Client: The target is large ribosomal subunit protein uL29 from Bacteroidota: MIEMNEIRQMSDKDLAERIVVEREAYTKLRFNHTIAGLETPTILKIKKRDIARLLTEQTSRSNAKVDSTNA

The starting antibody Fv is: VH: QVQLVQSGAEVRKPGASVTVSCKTSGYTFTNYAIVWVRQAPGQGLEWMGVIVPGDGTTYFAQKFKGRVTLTRDTSTSTVFMELSSLRSDDTAIYYCARSEAIAGDVDNTGGYGFWGQGTLVTVSS VL: DIVMTQSPLSLPVTPGEAASISCRSSQSLLLDDGELWLDWYLQKPGQSPQLLIYLASNRYTGVPHRFSGSGSGTEFTLKISRVEAEDVGVYYCMQRYRGATFGQGTKVEIK

Predicted structure:
Amino acid sequence: MIEMNEIRQMSDKDLAERIVVEREAYTKLRFNHTIAGLETPTILKIKKRDIARLLTEQTSRSNAKVDSTNA
Amino acid sequence: QVQLVQSGAEVRKPGASVTVSCKTSGYTFTNYAIVWVRQAPGQGLEWMGVIVPGDGTTYFAQKFKGRVTLTRDTSTSTVFMELSSLRSDDTAIYYCARSEAIAGDVDNTGGYGFWGQGTLVTVSS
Amino acid sequence: DIVMTQSPLSLPVTPGEAASISCRSSQSLLLDDGELWLDWYLQKPGQSPQLLIYLASNRYTGVPHRFSGSGSGTEFTLKISRVEAEDVGVYYCMQRYRGATFGQGTKVEIK
């Protein structure tokens, strides 16, 4: 599970790249689970949560940029 | 048409190894996993393992780890199952089946939709 | 390993009657996607298994509507609304929630 402090320390570029990497990892885990439950249900949940945390941070940064532009 | 065609029946003595092939056609070989299931005479189905032909990754039921090897040849769209250190209770019909999960597609929810015709392996002294 | 227990193990039927087969899992098959990771297979005499129902209730392509599946958590049912002669064989449930394990089978036959 990725900690929020680690996420907040990422550059915008690193954050975007990490989201791609984690989505690809999730897609493979989901495929393995679909075949025969080859991954634990817990790892699927953790990956979904990690992706959600990364996306939340990315959205927060985008909102901050929009707010400063409107000001 | 999707087809899975298995190699013919085999007879072996205890302690030997056997290889069963499963030749696939009618679909993109690397997009789908191949599962192996066996059935002893008069008994139910037993899940053995799976190979993901795209990268060759394999997984096995705990009972079979160390005795089953799964390989593939992408140029002929064929999967091979080798069972070693055979015992008389390995006498069974061995099936290959295609999982309907599609590599790269999180929305496909699977099941084993296509099956080979089965291969009888007899282990007797 | 998740143990799958079927009942009854033998089910004699008269053509035209309804049939019901139960499957119980040793733990819940409900994943956080809201789906129940349980399939049903039919093996007709002398044939390879064939998929009937996936994820507890979805009919596989080409499966007649007289077959239906339902369940919750650990208890699952396959129903055949009007049994036909071609429906004889052994029915297996299989879980795909964690690993893959089959039930012991239910033999449906004409009495």

Consultant: All structures and binding outcomes here are computed predictions, not laboratory measurements.

Client: Numbering each chain sequentially, what does heavy-chain V52→I/D55→S in CDR-H2 do?

Consultant: Predicted affinity increases, and this candidate becomes the baseline. Isoleucine keeps valine's contact with target F31 and also reaches target I35, while serine gives up a salt bridge to target K28. Better hydrophobic packing may outweigh that loss, though neither substitution is tested alone.

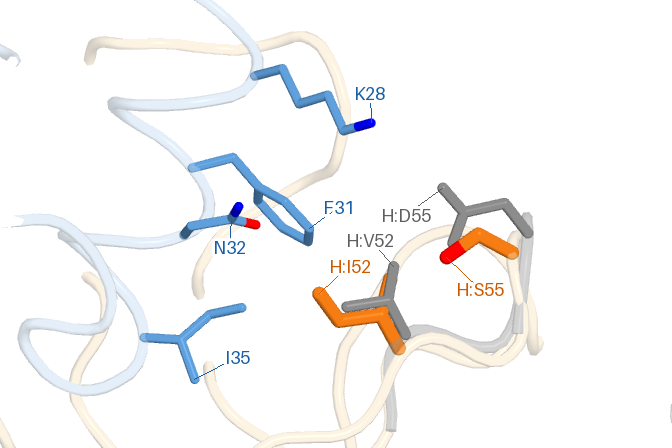
Heavy-chain V52→I/D55→S near target K28, F31, N32 and I35, with old side chains gray, new ones orange and target residues blue. In every panel, a dashed line is a polar contact in that particular model; a bond that most other predictions lack is treated as absent in the text.

Client: What about heavy-chain G104→H with light-chain R98→P?

Consultant: It ranks far lower, with no reliable binding geometry. Glycine only grazed target T27, while arginine lay against target T40. Histidine adds bulk to CDR-H3 and proline constrains CDR-L3, so either could distort its loop.

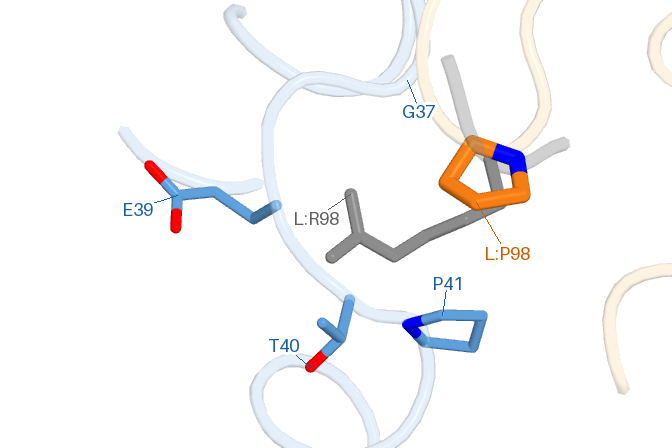
Light-chain R98→P beside target G37, E39, T40 and P41.

Client: And heavy-chain V106→I with light-chain G99→P?

Consultant: The modelled interface deteriorates sharply. Isoleucine keeps valine's contacts with target T27 and R30 but loses Y26. Glycine's backbone hydrogen bonds to target A36 and G37 disappear, although light-chain A100 gains one to A36. Proline has no amide hydrogen to donate, making it the likelier cause.

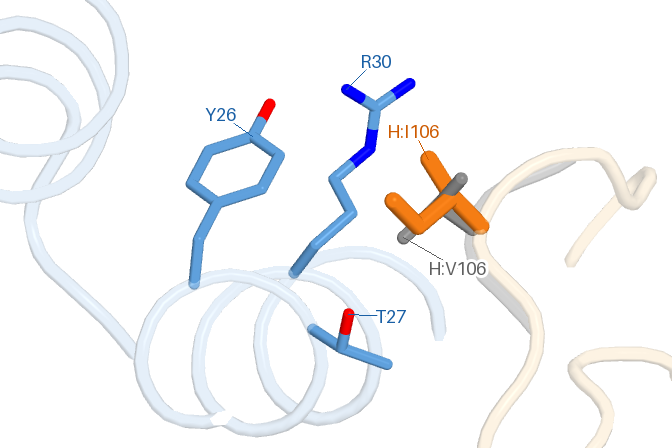
Heavy-chain V106→I with target Y26, T27 and R30.

Client: How does heavy-chain V35→H with light-chain D32→W fare?

Consultant: Predicted affinity is much lower, and the complex cannot be placed with confidence. Valine sat just within reach of target I35, where histidine may be too large or polar. Tryptophan cannot replace aspartate's salt bridge to target K48.

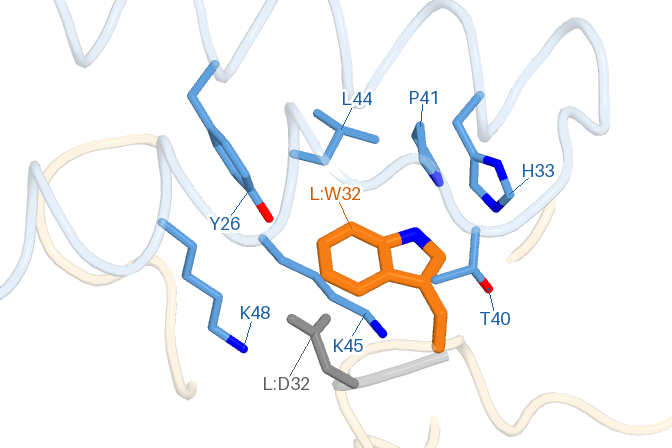
Light-chain D32→W with target Y26, H33, T40, P41, L44, K45 and K48.

Client: Heavy-chain Y59→R/V106→L?

Consultant: This ranks far lower, without a dependable binding mode. Tyrosine hydrogen-bonded to target N32 and rested on L38, a hydrophobic neighbour that arginine may suit poorly. Leucine could also fit differently where valine met target Y26, T27 and R30.

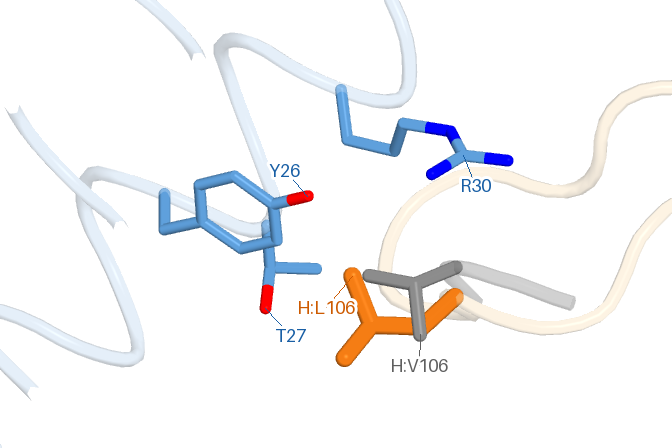
Heavy-chain V106→L near target Y26, T27 and R30.

Client: What happens with heavy-chain A33→R and light-chain G99→R?

Consultant: Predicted affinity decreases steeply, and the docking is uncertain. Alanine touched target I35, and glycine bonded to the backbone of target A36 and G37. Long, charged side chains plausibly fit badly against this nonpolar stretch.

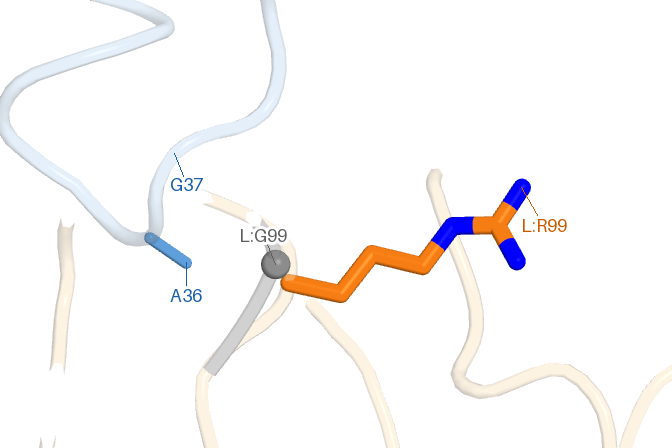
Light-chain G99→R overlaid on the baseline's pose, with target A36 and G37.

Client: And light-chain R98→Q/G99→L, both in CDR-L3?

Consultant: The modelled interface deteriorates greatly. Leucine preserves glycine's backbone bonds, but glutamine loses arginine's contact with target T40 and only brushes A36, G37 and P41. Light-chain L31 and W37 both leave target H33, and L31 also leaves L44. Those losses may outweigh new heavy-chain contacts with target L38 and E39.

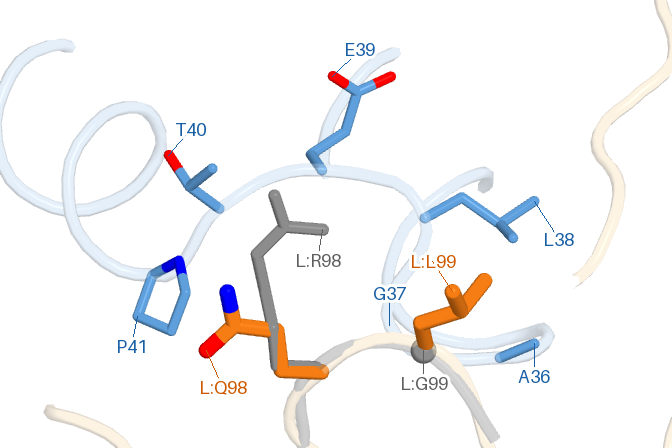
Light-chain R98→Q/G99→L along target A36, G37, L38, E39, T40 and P41.

Client: What of heavy-chain Y112→F with light-chain Y97→R?

Consultant: Predicted affinity is far lower. Phenylalanine lacks the hydroxyl that bonded to the backbone of target I35. Arginine loses tyrosine's contacts with target H33 and P41, merely skimming R30. The antibody shifts, and heavy-chain A33, W47 and V50 lose their hold on target I35 and A36, suggesting that one or both tyrosines anchor it.

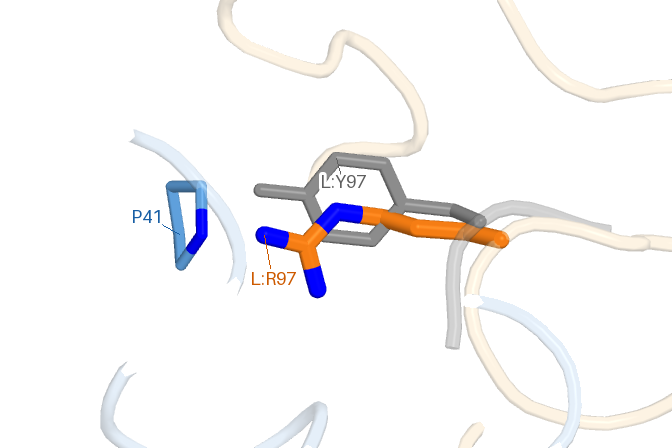
Light-chain Y97→R near target P41, with the baseline overlaid on the candidate's pose.

Client: Heavy-chain V106→G with light-chain W37→Y?

Consultant: Predicted affinity is essentially unchanged, so the baseline stays. Of valine's contacts, glycine retains only a faint one with target R30. Tyrosine keeps target H33 but loses tryptophan's contacts with R30 and T34. The contacts do not explain why this costs so little.

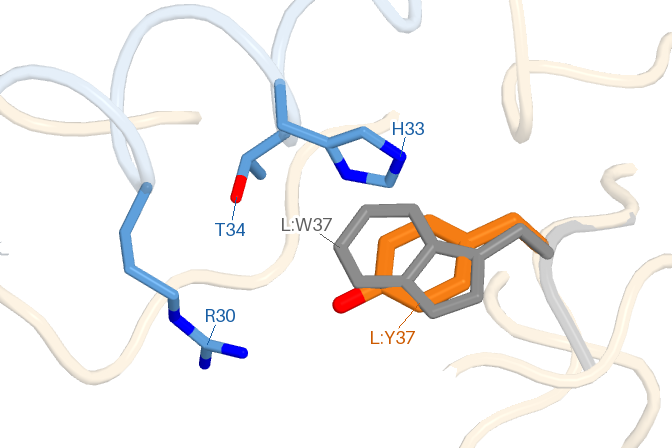
Light-chain W37→Y with target R30, H33 and T34.

Client: How about heavy-chain N108→D with light-chain D32→S?

Consultant: The candidate ranks much lower. The new aspartate, like asparagine, hardly reaches target T34. Serine loses the salt bridge to target K48, and heavy-chain V106 slips off target Y26. The missing charge pair is a plausible cause, but the added CDR-H3 charge could also matter.

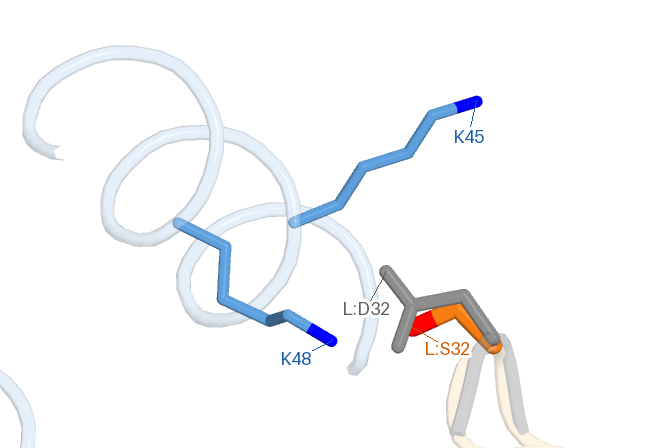
Light-chain D32→S near target K45 and K48.

Client: And heavy-chain A33→Q with light-chain D33→S?

Consultant: The modelled interface deteriorates severely, leaving no trustworthy arrangement. Glutamine may crowd target I35 where alanine fitted, and serine lacks the charge that paired with target R30.

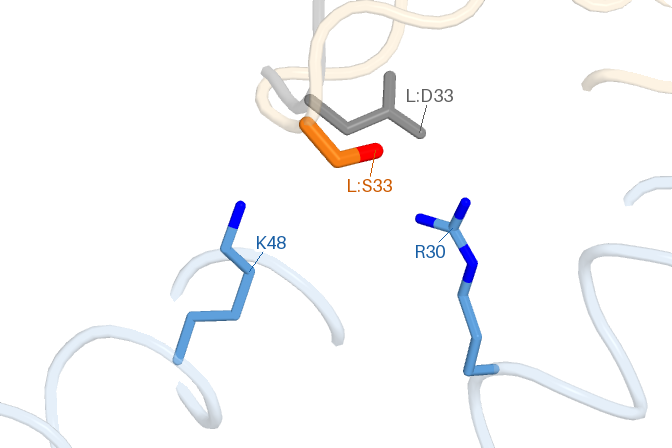
Light-chain D33→S overlaid on the baseline's pose, with target R30 and K48.

Client: Light-chain D32→N/A100→P?

Consultant: Predicted affinity decreases sharply, and no placement is convincing. Asparagine keeps aspartate's shape but not its charge, so it cannot form the salt bridge to target K48. Proline may also bend CDR-L3 where alanine met target A36.

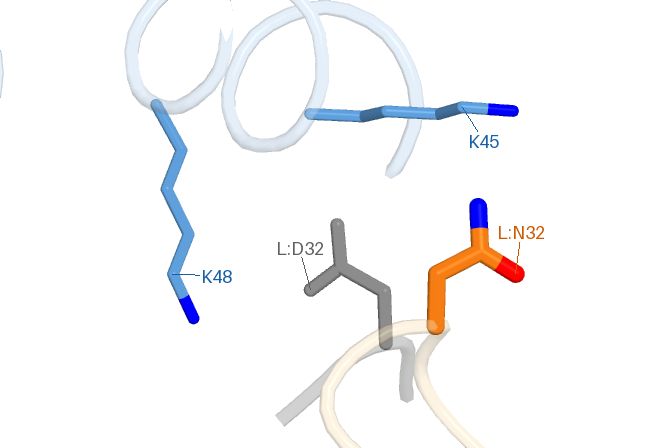
Light-chain D32→N beside target K45 and K48.

Client: What does heavy-chain A103→L with light-chain D33→E do?

Consultant: It ranks lower. Leucine meets target F31 as alanine did. Glutamate keeps the charge yet loses the salt bridge to target R30, which pairs with light-chain E35 instead. Light-chain L31 trades target H33 and L44 for K45, so the longer acid may be rearranging CDR-L1.

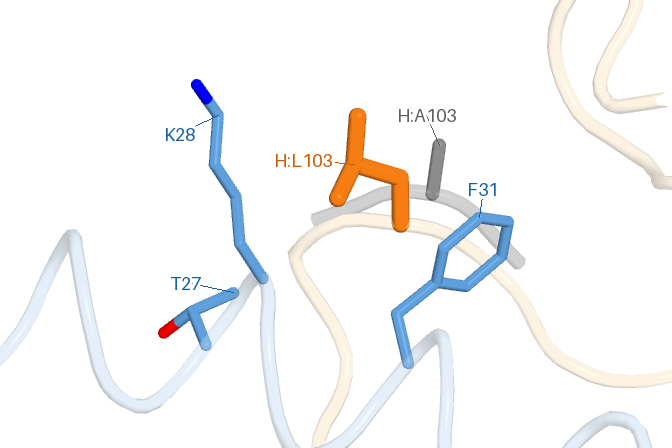
Heavy-chain A103→L with target T27, K28 and F31.

Client: Heavy-chain Y59→F with light-chain R98→N?

Consultant: Predicted affinity holds about level, and the baseline stays. Phenylalanine loses the hydrogen bond to target N32 but still lies against N32 and L38, suggesting the ring matters more than the hydroxyl. Asparagine contacts target P41 instead of T40. New contacts from heavy-chain W47 to target L38 and light-chain A100 to target A36 may compensate.

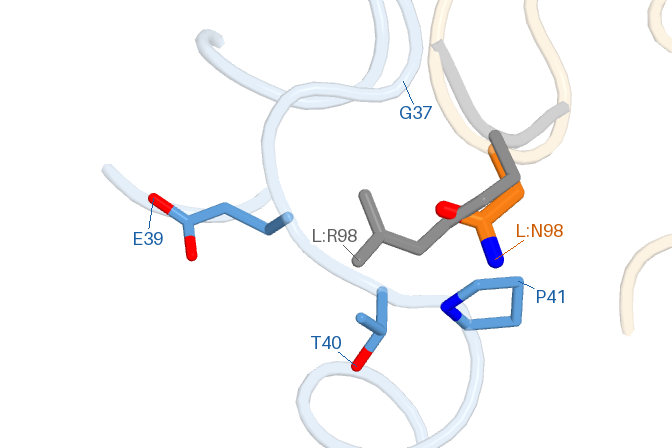
Light-chain R98→N near target G37, E39, T40 and P41.

Client: And heavy-chain N108→S with light-chain G99→L?

Consultant: The modelled interface improves, making this the baseline. Serine remains marginal to target T34, and leucine keeps the backbone bonds to target A36 and G37. Light-chain R98 and A100 gain hydrogen bonds to the backbone of target L38 and A36, respectively. Heavy-chain W47 reaches target L38, while heavy-chain V50 loses target I35. CDR-L3 seems better seated, but G99→L ranked far lower alongside R98→Q, so any benefit depends on context.

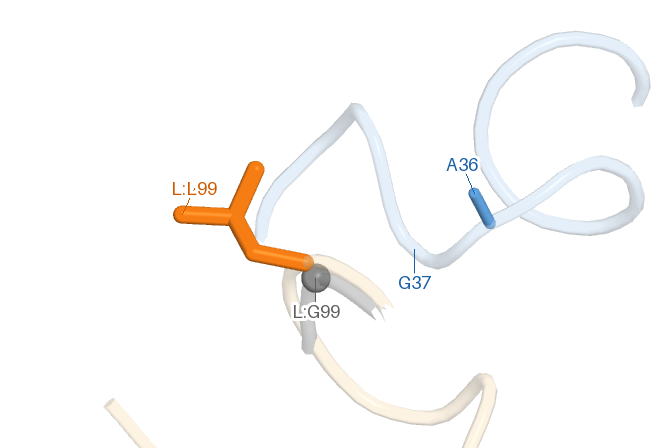
Light-chain G99→L with target A36 and G37.

Client: What about heavy-chain A103→M with light-chain A100→T?

Consultant: It ranks about the same, so neither is kept. Methionine maintains the contact with target F31, and threonine adds a hydrogen bond to the backbone of target A36. Heavy-chain V50 regains target I35, but heavy-chain W47 loses target L38 and light-chain R96 loses its packing against target A36. These shifts appear to cancel.

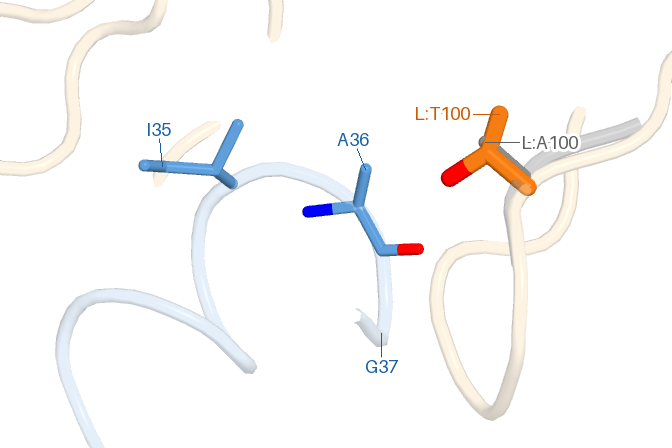
Light-chain A100→T beside target I35, A36 and G37.

Client: Heavy-chain A103→L/S108→D?

Consultant: Predicted affinity is much lower. Leucine extends beyond target F31 to T27 and K28, but aspartate loses serine's faint contact with target T34, and heavy-chain V106 leaves target Y26, T27 and R30. Either substitution could displace CDR-H3, and both appeared in earlier candidates that ranked lower.

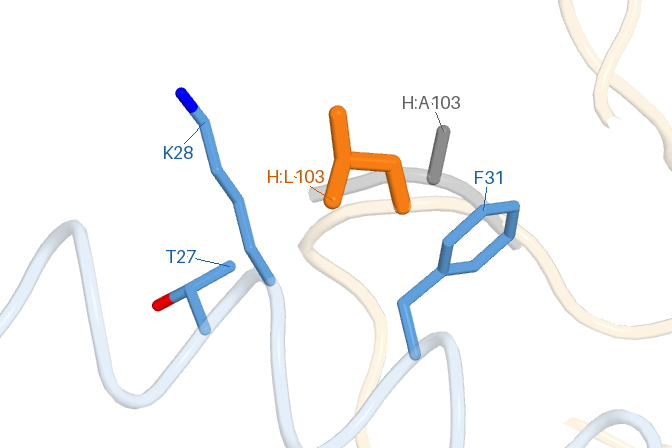
Heavy-chain A103→L, paired here with S108→D, near target T27, K28 and F31.

Client: Which design comes out best?

Consultant: The one carrying heavy-chain V52→I/D55→S/N108→S and light-chain G99→L. It ranks higher than the start, with a confidently modelled interface: VH: QVQLVQSGAEVRKPGASVTVSCKTSGYTFTNYAIVWVRQAPGQGLEWMGVIIPGSGTTYFAQKFKGRVTLTRDTSTSTVFMELSSLRSDDTAIYYCARSEAIAGDVDSTGGYGFWGQGTLVTVSS VL: DIVMTQSPLSLPVTPGEAASISCRSSQSLLLDDGELWLDWYLQKPGQSPQLLIYLASNRYTGVPHRFSGSGSGTEFTLKISRVEAEDVGVYYCMQRYRLATFGQGTKVEIK

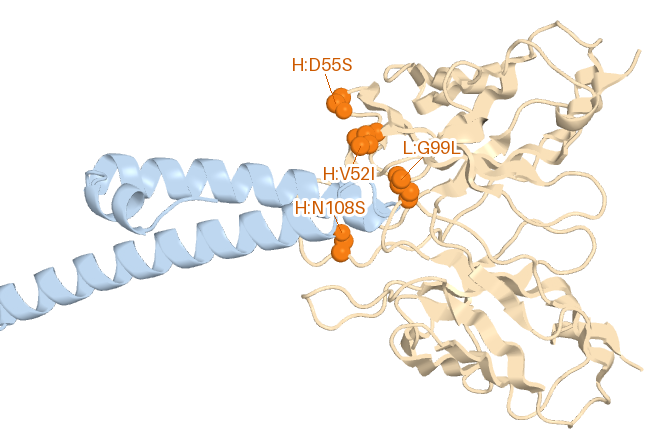
The final complex, with the target pale blue, the antibody pale orange and side chains that differ from the start as orange spheres.

Client: So what does this target want from a binder?

Consultant: The predictions favor nonpolar packing around target F31, I35 and L38: isoleucine at heavy-chain 52, a small residue at heavy-chain 33 and an aromatic ring at heavy-chain 59. They favor backbone hydrogen bonds from light-chain 96 to 100 along the target's A36 to L38 loop, with leucine at 99 when R98 is retained. They also favor keeping the tyrosines at heavy-chain 112 and light-chain 97, and the aspartates at light-chain 32 and 33 facing target K48 and R30.

Since substitutions come in pairs, individual blame remains an inference. Still, the patterns to avoid are proline in CDR-L3, bulky polar residues near target I35, replacement of either of those aspartates, and leucine at heavy-chain 103 or aspartate at heavy-chain 108.